The binder covers a mixed helix and loop surface of an archaeal DUF59 domain-containing protein, where leucine, proline, cysteine and tryptophan side chains lie among histidines and acidic residues. The binder is an antibody Fv, numbered sequentially along each chain rather than by an antibody scheme.

Target sequence: MSRKKRDYAARNLARILKERTDPHGYPMNDEGIVRRLTISDEGDVKMWLKPKMAHCPCCLHDMLLLKEEIGSQRGVSSVKFKIVDIPGSEEWDAALS

Starting design: VH: QVQLVESGPGLVQPSQSLSITCTVSGFSSKFSVDHWVRQSPGKGLEWLGVIYQKGLSFYNAAFISRLSITKDNSKSQVFFKMNSLQPNDTAVYYCDRAVNPYTLMEYWGQGTLVTVSA VL: DVLMTQSPLSLPVSLGDQASISCRSSQTSPYKYGENLFEWYLQKPGQSPKLLIYKLSSRYYGVPDRFSGSGSGTDFTLKISRVEAEDLGVYYCFQIFLSSVTFGGGTKLEIK

Structure prediction before any mutation:
Amino acid sequence: MSRKKRDYAARNLARILKERTDPHGYPMNDEGIVRRLTISDEGDVKMWLKPKMAHCPCCLHDMLLLKEEIGSQRGVSSVKFKIVDIPGSEEWDAALS
Amino acid sequence: QVQLVESGPGLVQPSQSLSITCTVSGFSSKFSVDHWVRQSPGKGLEWLGVIYQKGLSFYNAAFISRLSITKDNSKSQVFFKMNSLQPNDTAVYYCDRAVNPYTLMEYWGQGTLVTVSA
Amino acid sequence: DVLMTQSPLSLPVSLGDQASISCRSSQTSPYKYGENLFEWYLQKPGQSPKLLIYKLSSRYYGVPDRFSGSGSGTDFTLKISRVEAEDLGVYYCFQIFLSSVTFGGGTKLEIK
């Protein structure tokens, strides 16, 4: 049961990220944006993200939409983003929580 | 029904600061994105900045040196402060809110006229 | 910075006419989902602006189906198939384009 949730979540995340770009046109699967991704057997998704621009409302807004889209997928029980490698990452974490 | 009301000083002397409070009522939401916009008499609209639920703010580059947006979620209030006002800052100032990520400026306040004397 | 040019500045019509309002962005957005960051507002005389269209083409609650939004690249259009008296006022487009957040200059829809 738990492994089946993880499998659904992994397939859905792969599909979403494969063709998605950030607001600057860079692929989301680029190591420059999605730095790390984990999925638990229970379907808990954690993503470490680096926005291309620390002062870009588009980048934050896109991440809000991405979180909503991932959270609606079969196999996903929760979504947590961790913003890395920018000034103000803790404020971004709070906005995305 | 979400309602936003701006409360501001009306008249401001040149080089002084402007403070406006936006009070939000009629809906409780864990998601909010609040924008500030102004409209000069006889002119169009200018976007000034945005604040997200937990306080992260972004500003129009032309105003970033003199603008601060903050909020107090416990009072359902958003605060707008702009320094060094000049006569060309005379405008109607609006706060606006989106309560989900699919709209940008969903609910608009009535606006408050701020006049900067010559 | 990215500029939004809105035309016409004034659009005189008779009631029942079709109206077409254009916004043009000075650059094409690199954002695949950039339509999510485009809205239209109507400001009636003596009122604040109100949301009309969100996500480029989605009508907000209570907005009649005679309003339609469309566009791609740099060119965006709001159409009103049959203008009614309640449609009169100033229309504004709005876009978040990376860090550039701008309104069009407005189009006044008025009776000729």

All structures and changes in binding described here come from computation, not from laboratory measurement.

## Candidate 1

Calculations indicate that heavy-chain F to L at position 58 disfavors complex formation. In the starting design, this CDR-H2 phenylalanine lies against target H55, C56, P57, L60 and W92. Leucine is hydrophobic but smaller, and probably cannot fill the site as the ring does, although the variant cannot be placed reliably. The starting design remains the working design.

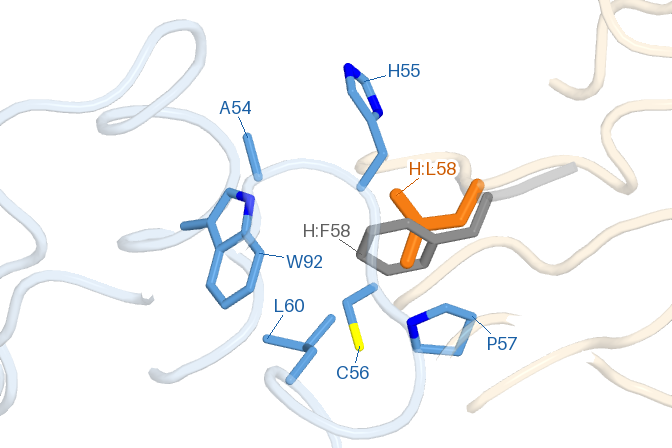
Heavy-chain F to L at position 58, with the old side chain gray, the new one orange, and target residues including H55, P57, L60 and W92 blue. The close-ups each come from a single predicted structure, whose polar contacts are dashed; a bond that most other predictions lack is treated as absent in the text.

## Candidate 2

Following light-chain L to P at position 98, the binder is predicted to bind more strongly. The CDR-L3 leucine touches target P23 and H24, and proline keeps these contacts while also reaching target C58. Its compact ring may fit more closely and stiffen the loop. The mutation enters the working design.

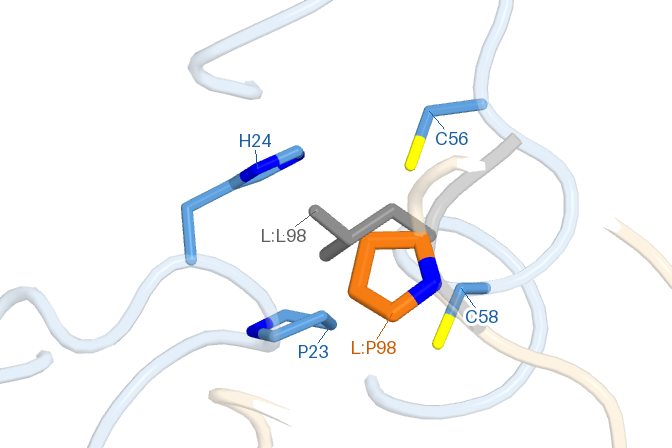
Light-chain L to P at position 98, beside target P23, H24, C56 and C58.

## Candidate 3

The modelled complex bearing light-chain Y to W at position 33 is about as tight as that of the working design. Either aromatic residue in CDR-L1 rests against target R20. Elsewhere, heavy-chain Y52 loses contact with target A95, and light-chain Y31 and K32 lose hydrogen bonds to the target backbone, which may offset any benefit from the larger ring. The mutation is not retained.

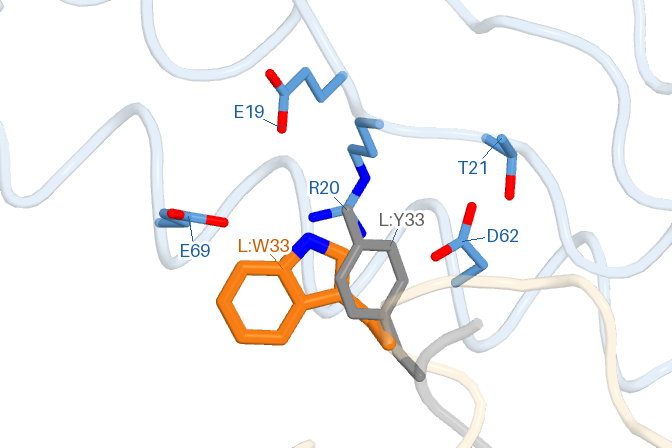
Light-chain Y to W at position 33, near target E19, R20 and T21.

## Candidate 4

If heavy-chain L to G at position 56 is introduced, the binder is expected to be a far looser partner. This CDR-H2 leucine contacts target L60, E91 and W92. Glycine removes that nonpolar bulk, a possible cause, but its modelled complex is too uncertain to interpret. The working design is unchanged.

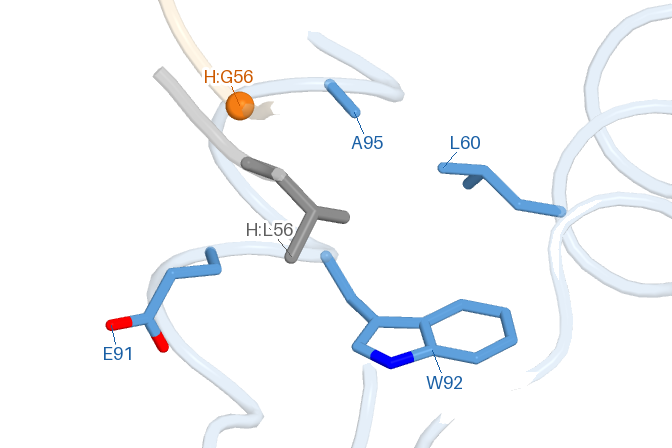
Heavy-chain L to G at position 56, with target L60, E91, W92 and A95.

## Candidate 5

Versus the working design, the variant with heavy-chain Y to K at position 52 is predicted to bind far worse. The CDR-H2 tyrosine covers target L60, L64 and A95. No dependable structure emerges for lysine, whose charge would plausibly be costly to bury on this hydrophobic patch. Tyrosine stays.

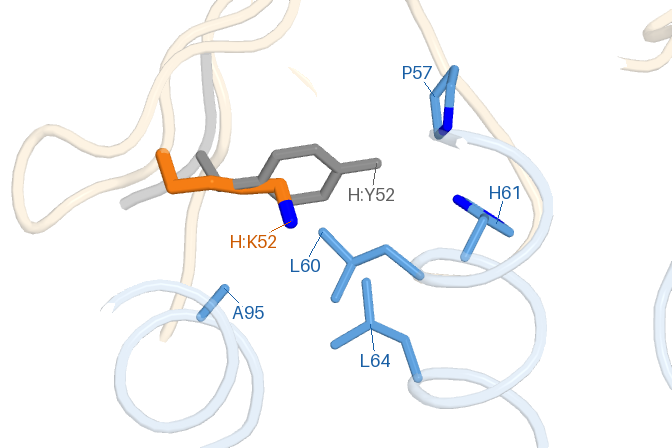
Heavy-chain Y to K at position 52, laid onto the earlier design's pose near target L60, H61, L64 and A95.

## Candidate 6

Calculations indicate that heavy-chain P to D at position 101, together with light-chain K to I at position 32, strongly disfavors complex formation. The CDR-H3 proline touches target E68 and hydrogen-bonds through its backbone to target H61, while the CDR-L1 lysine bonds to the backbone of target E19. Adding a negative charge and removing a positive one may suit this acidic surface poorly. The new contacts are uncertain, neither mutation can be blamed alone, and both are dropped.

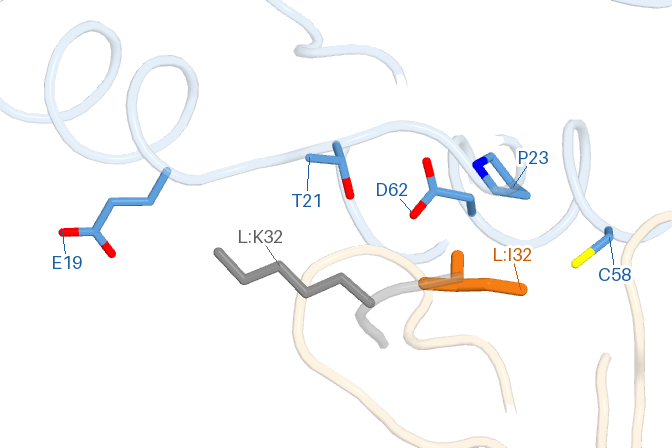
Light-chain K to I at position 32, laid onto the earlier design's pose near target E19, T21 and D62.

## Candidate 7

Following heavy-chain F to K at position 58, predicted binding is much weaker. A flexible, charged side chain replaces the ring that meets target P57, L60, W92 and their neighbors. The binder's placement becomes unreliable, but the result is consistent with a site that prefers a broad nonpolar face. The mutation is discarded.

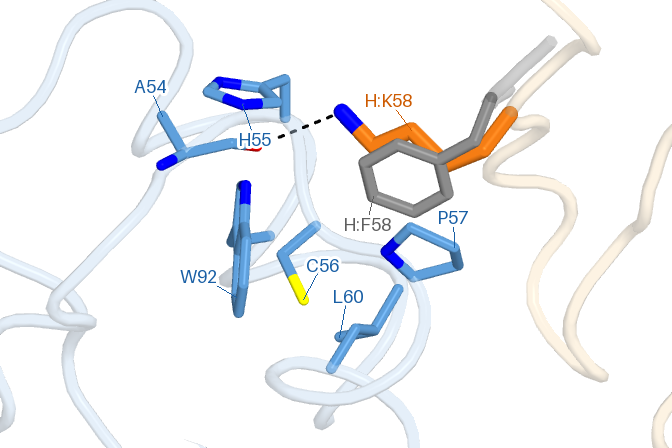
Heavy-chain F to K at position 58, with target H55, P57, L60 and W92.

## Candidate 8

The modelled complex bearing heavy-chain F to P at position 58 is likely far looser than that of the working design. Proline lacks the reach to span target H55, P57, L60 and W92, and may also distort the binder's backbone. No trustworthy geometry is available to separate these explanations. Phenylalanine is kept.

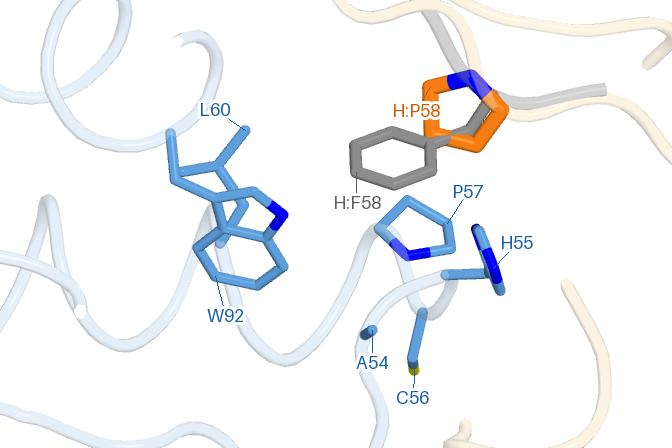
Heavy-chain F to P at position 58, with target H55, P57, L60 and W92.

## Candidate 9

If light-chain Y to W at position 33 and I to M at position 96 are both introduced, the binder is expected to be a tighter partner. Tryptophan preserves the contact with target R20. In CDR-L3, isoleucine meets only target C58, whereas the longer methionine also reaches P57. Heavy-chain Y52 loses target A95, and light-chain K32 loses its bond to the target E19 backbone. Because tryptophan alone is neutral in candidate 3, methionine probably supplies the gain, possibly with its help. Both mutations are carried forward.

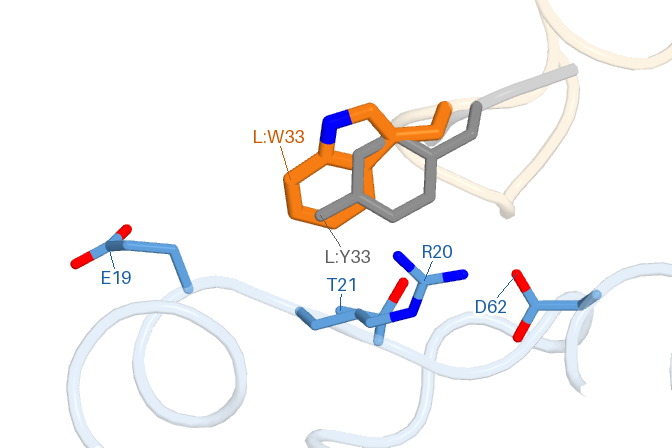
Light-chain Y to W at position 33, with target E19, R20, T21 and D62.

## Candidate 10

Versus the working design, the variant with heavy-chain L to G at position 56 is predicted to bind better. The leucine contacts with target L60, E91 and W92 give way to hydrogen bonds from the backbone of heavy-chain G56 and S57 to target E91. Heavy-chain W47 and Y52 gain contact with target P57 and A95, respectively. Heavy-chain K54 and F58 release target A94 and C56, and light-chain N36 draws away from target L65.

Removing the side chain may let the CDR-H2 backbone approach the glutamate. The same mutation is strongly unfavorable in candidate 4, which differs only at light-chain positions 33 and 96, and the contacts do not explain this dependence. Glycine joins the working design.

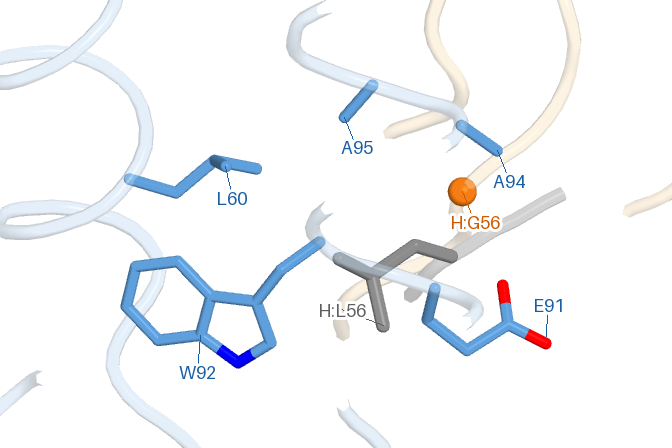
Heavy-chain L to G at position 56, with target L60, E91, W92, A94 and A95.

## Candidate 11

Calculations indicate that light-chain F to Y at position 97 is roughly neutral toward complex formation. Both CDR-L3 rings only graze target C58, so the added hydroxyl appears to have little to engage. The mutation is not adopted.

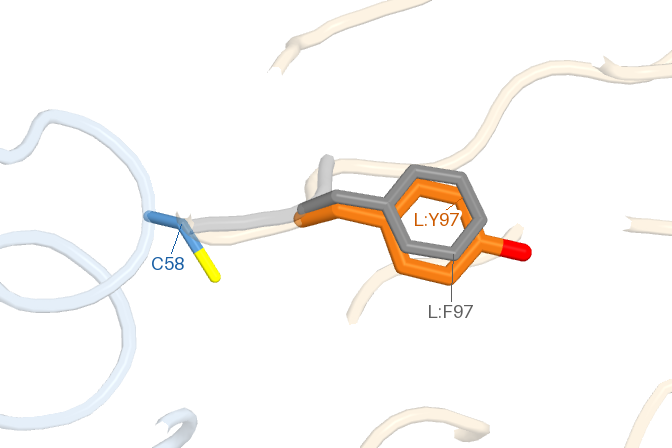
Light-chain F to Y at position 97, with target C58.

## Candidate 12

Following heavy-chain S to A at position 57, the binder is predicted to bind about as strongly as before. The hydrogen bond to target E91 comes from the backbone and survives, suggesting that the serine hydroxyl is dispensable. The working design keeps serine.

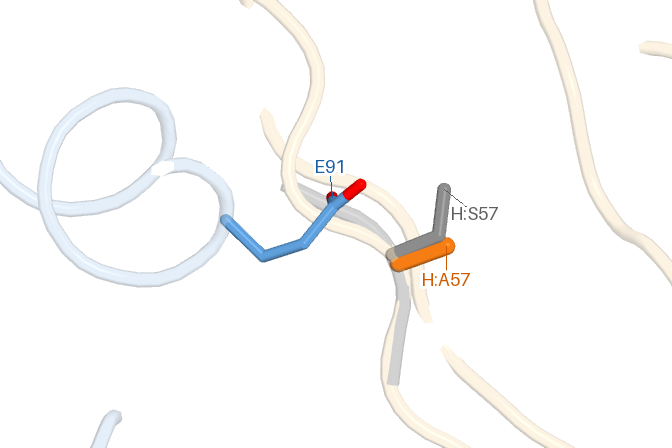
Heavy-chain S to A at position 57, with target E91.

## Candidate 13

The modelled complex bearing light-chain K to H at position 32 and N to V at position 36 is likely much looser than that of the working design. Lysine forms a salt bridge with target E19, whereas histidine sits among target P23, C58, D62 and L65 and hydrogen-bonds to D62. Asparagine skims target L65, and valine makes no lasting contact.

Light-chain P30 gains contacts and heavy-chain P101 shifts from target L64 to L65. Heavy-chain Y52 loses its hydrogen bond to target H61, and heavy-chain I64 leaves target H55. The lost polar interactions may outweigh the gains, but the mutations' separate effects are unknown. Neither is retained.

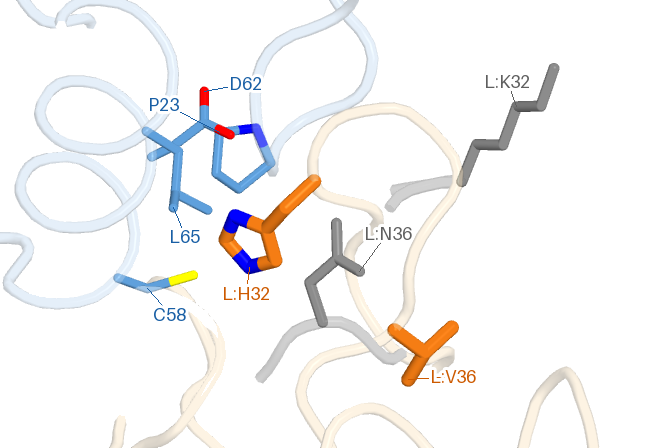
Light-chain K to H at position 32 and N to V at position 36, with the old binder laid onto the new pose near target P23, C58, D62 and L65.

## Candidate 14

If light-chain Y to N at position 31 is introduced, the binder is expected to be an essentially unchanged partner. The CDR-L1 tyrosine lies along target D22, P23 and D62 and hydrogen-bonds to D62. Asparagine instead bonds to target T21 and the D22 backbone, apparently an even exchange. Tyrosine remains.

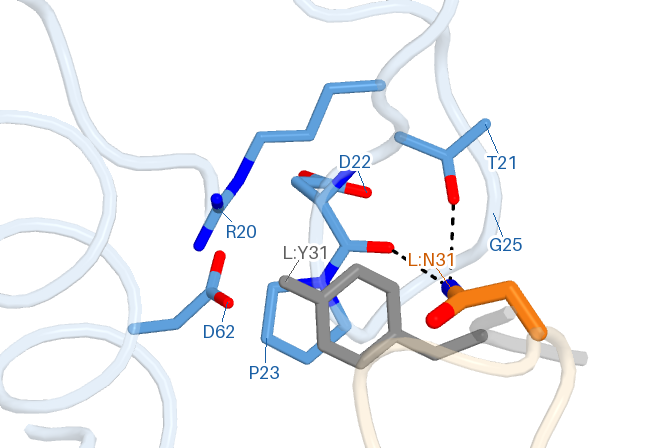
Light-chain Y to N at position 31, with target T21, D22, P23 and D62.

## Candidate 15

Versus the working design, the variant with heavy-chain P to N at position 101 and light-chain W to Q at position 33 is predicted to bind worse. Asparagine keeps the backbone bond to target H61, trades target L64 for L65 and adds a hydrogen bond to E68. Glutamine stays against target R20 and bonds to the T21 backbone.

Light-chain P30 and K32 gain contacts with target G25 and T21, but heavy-chain Y52 loses its bond to target H61 and heavy-chain Y102 leaves target L65. The new hydrogen bonds may not repay the loss of proline rigidity or aromatic surface, though neither mutation is tested alone. Both are dropped.

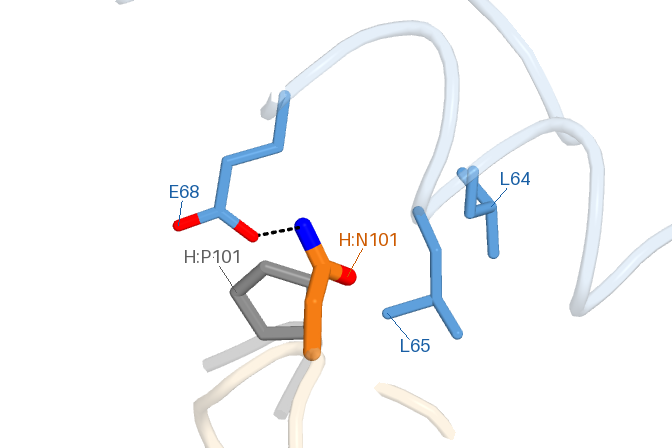
Heavy-chain P to N at position 101, with target L64, L65 and E68.

## Final design and target preferences

Candidate 10 is the best overall and is predicted to bind far better than the starting design. It carries heavy-chain L to G at position 56, with light-chain Y to W at position 33, I to M at position 96 and L to P at position 98.

Final design: VH: QVQLVESGPGLVQPSQSLSITCTVSGFSSKFSVDHWVRQSPGKGLEWLGVIYQKGGSFYNAAFISRLSITKDNSKSQVFFKMNSLQPNDTAVYYCDRAVNPYTLMEYWGQGTLVTVSA VL: DVLMTQSPLSLPVSLGDQASISCRSSQTSPYKWGENLFEWYLQKPGQSPKLLIYKLSSRYYGVPDRFSGSGSGTDFTLKISRVEAEDLGVYYCFQMFPSSVTFGGGTKLEIK

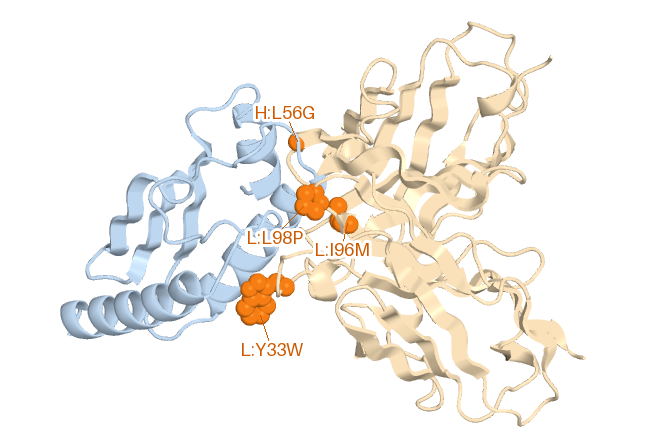
The whole final complex, with the target pale blue, the binder pale orange and the side chains that differ from the start as orange spheres.

The predictions favor aromatic heavy-chain Y52 and F58 over the hydrophobic patch formed by target P57, L60, L64 and W92, and nonpolar light-chain M96 and P98 around target C58. They favor heavy-chain G56, with backbone hydrogen bonds to target E91, but only in the background carrying light-chain W33 and M96. Heavy-chain P101 and light-chain K32 are best retained, although that evidence comes from paired mutations.

Light-chain positions 31 and 97 and heavy-chain position 57 tolerate the replacements tested. The predictions argue against lysine at heavy-chain positions 52 and 58, against leucine or proline at position 58, and against assuming that extra hydrogen bonds alone make a tighter complex.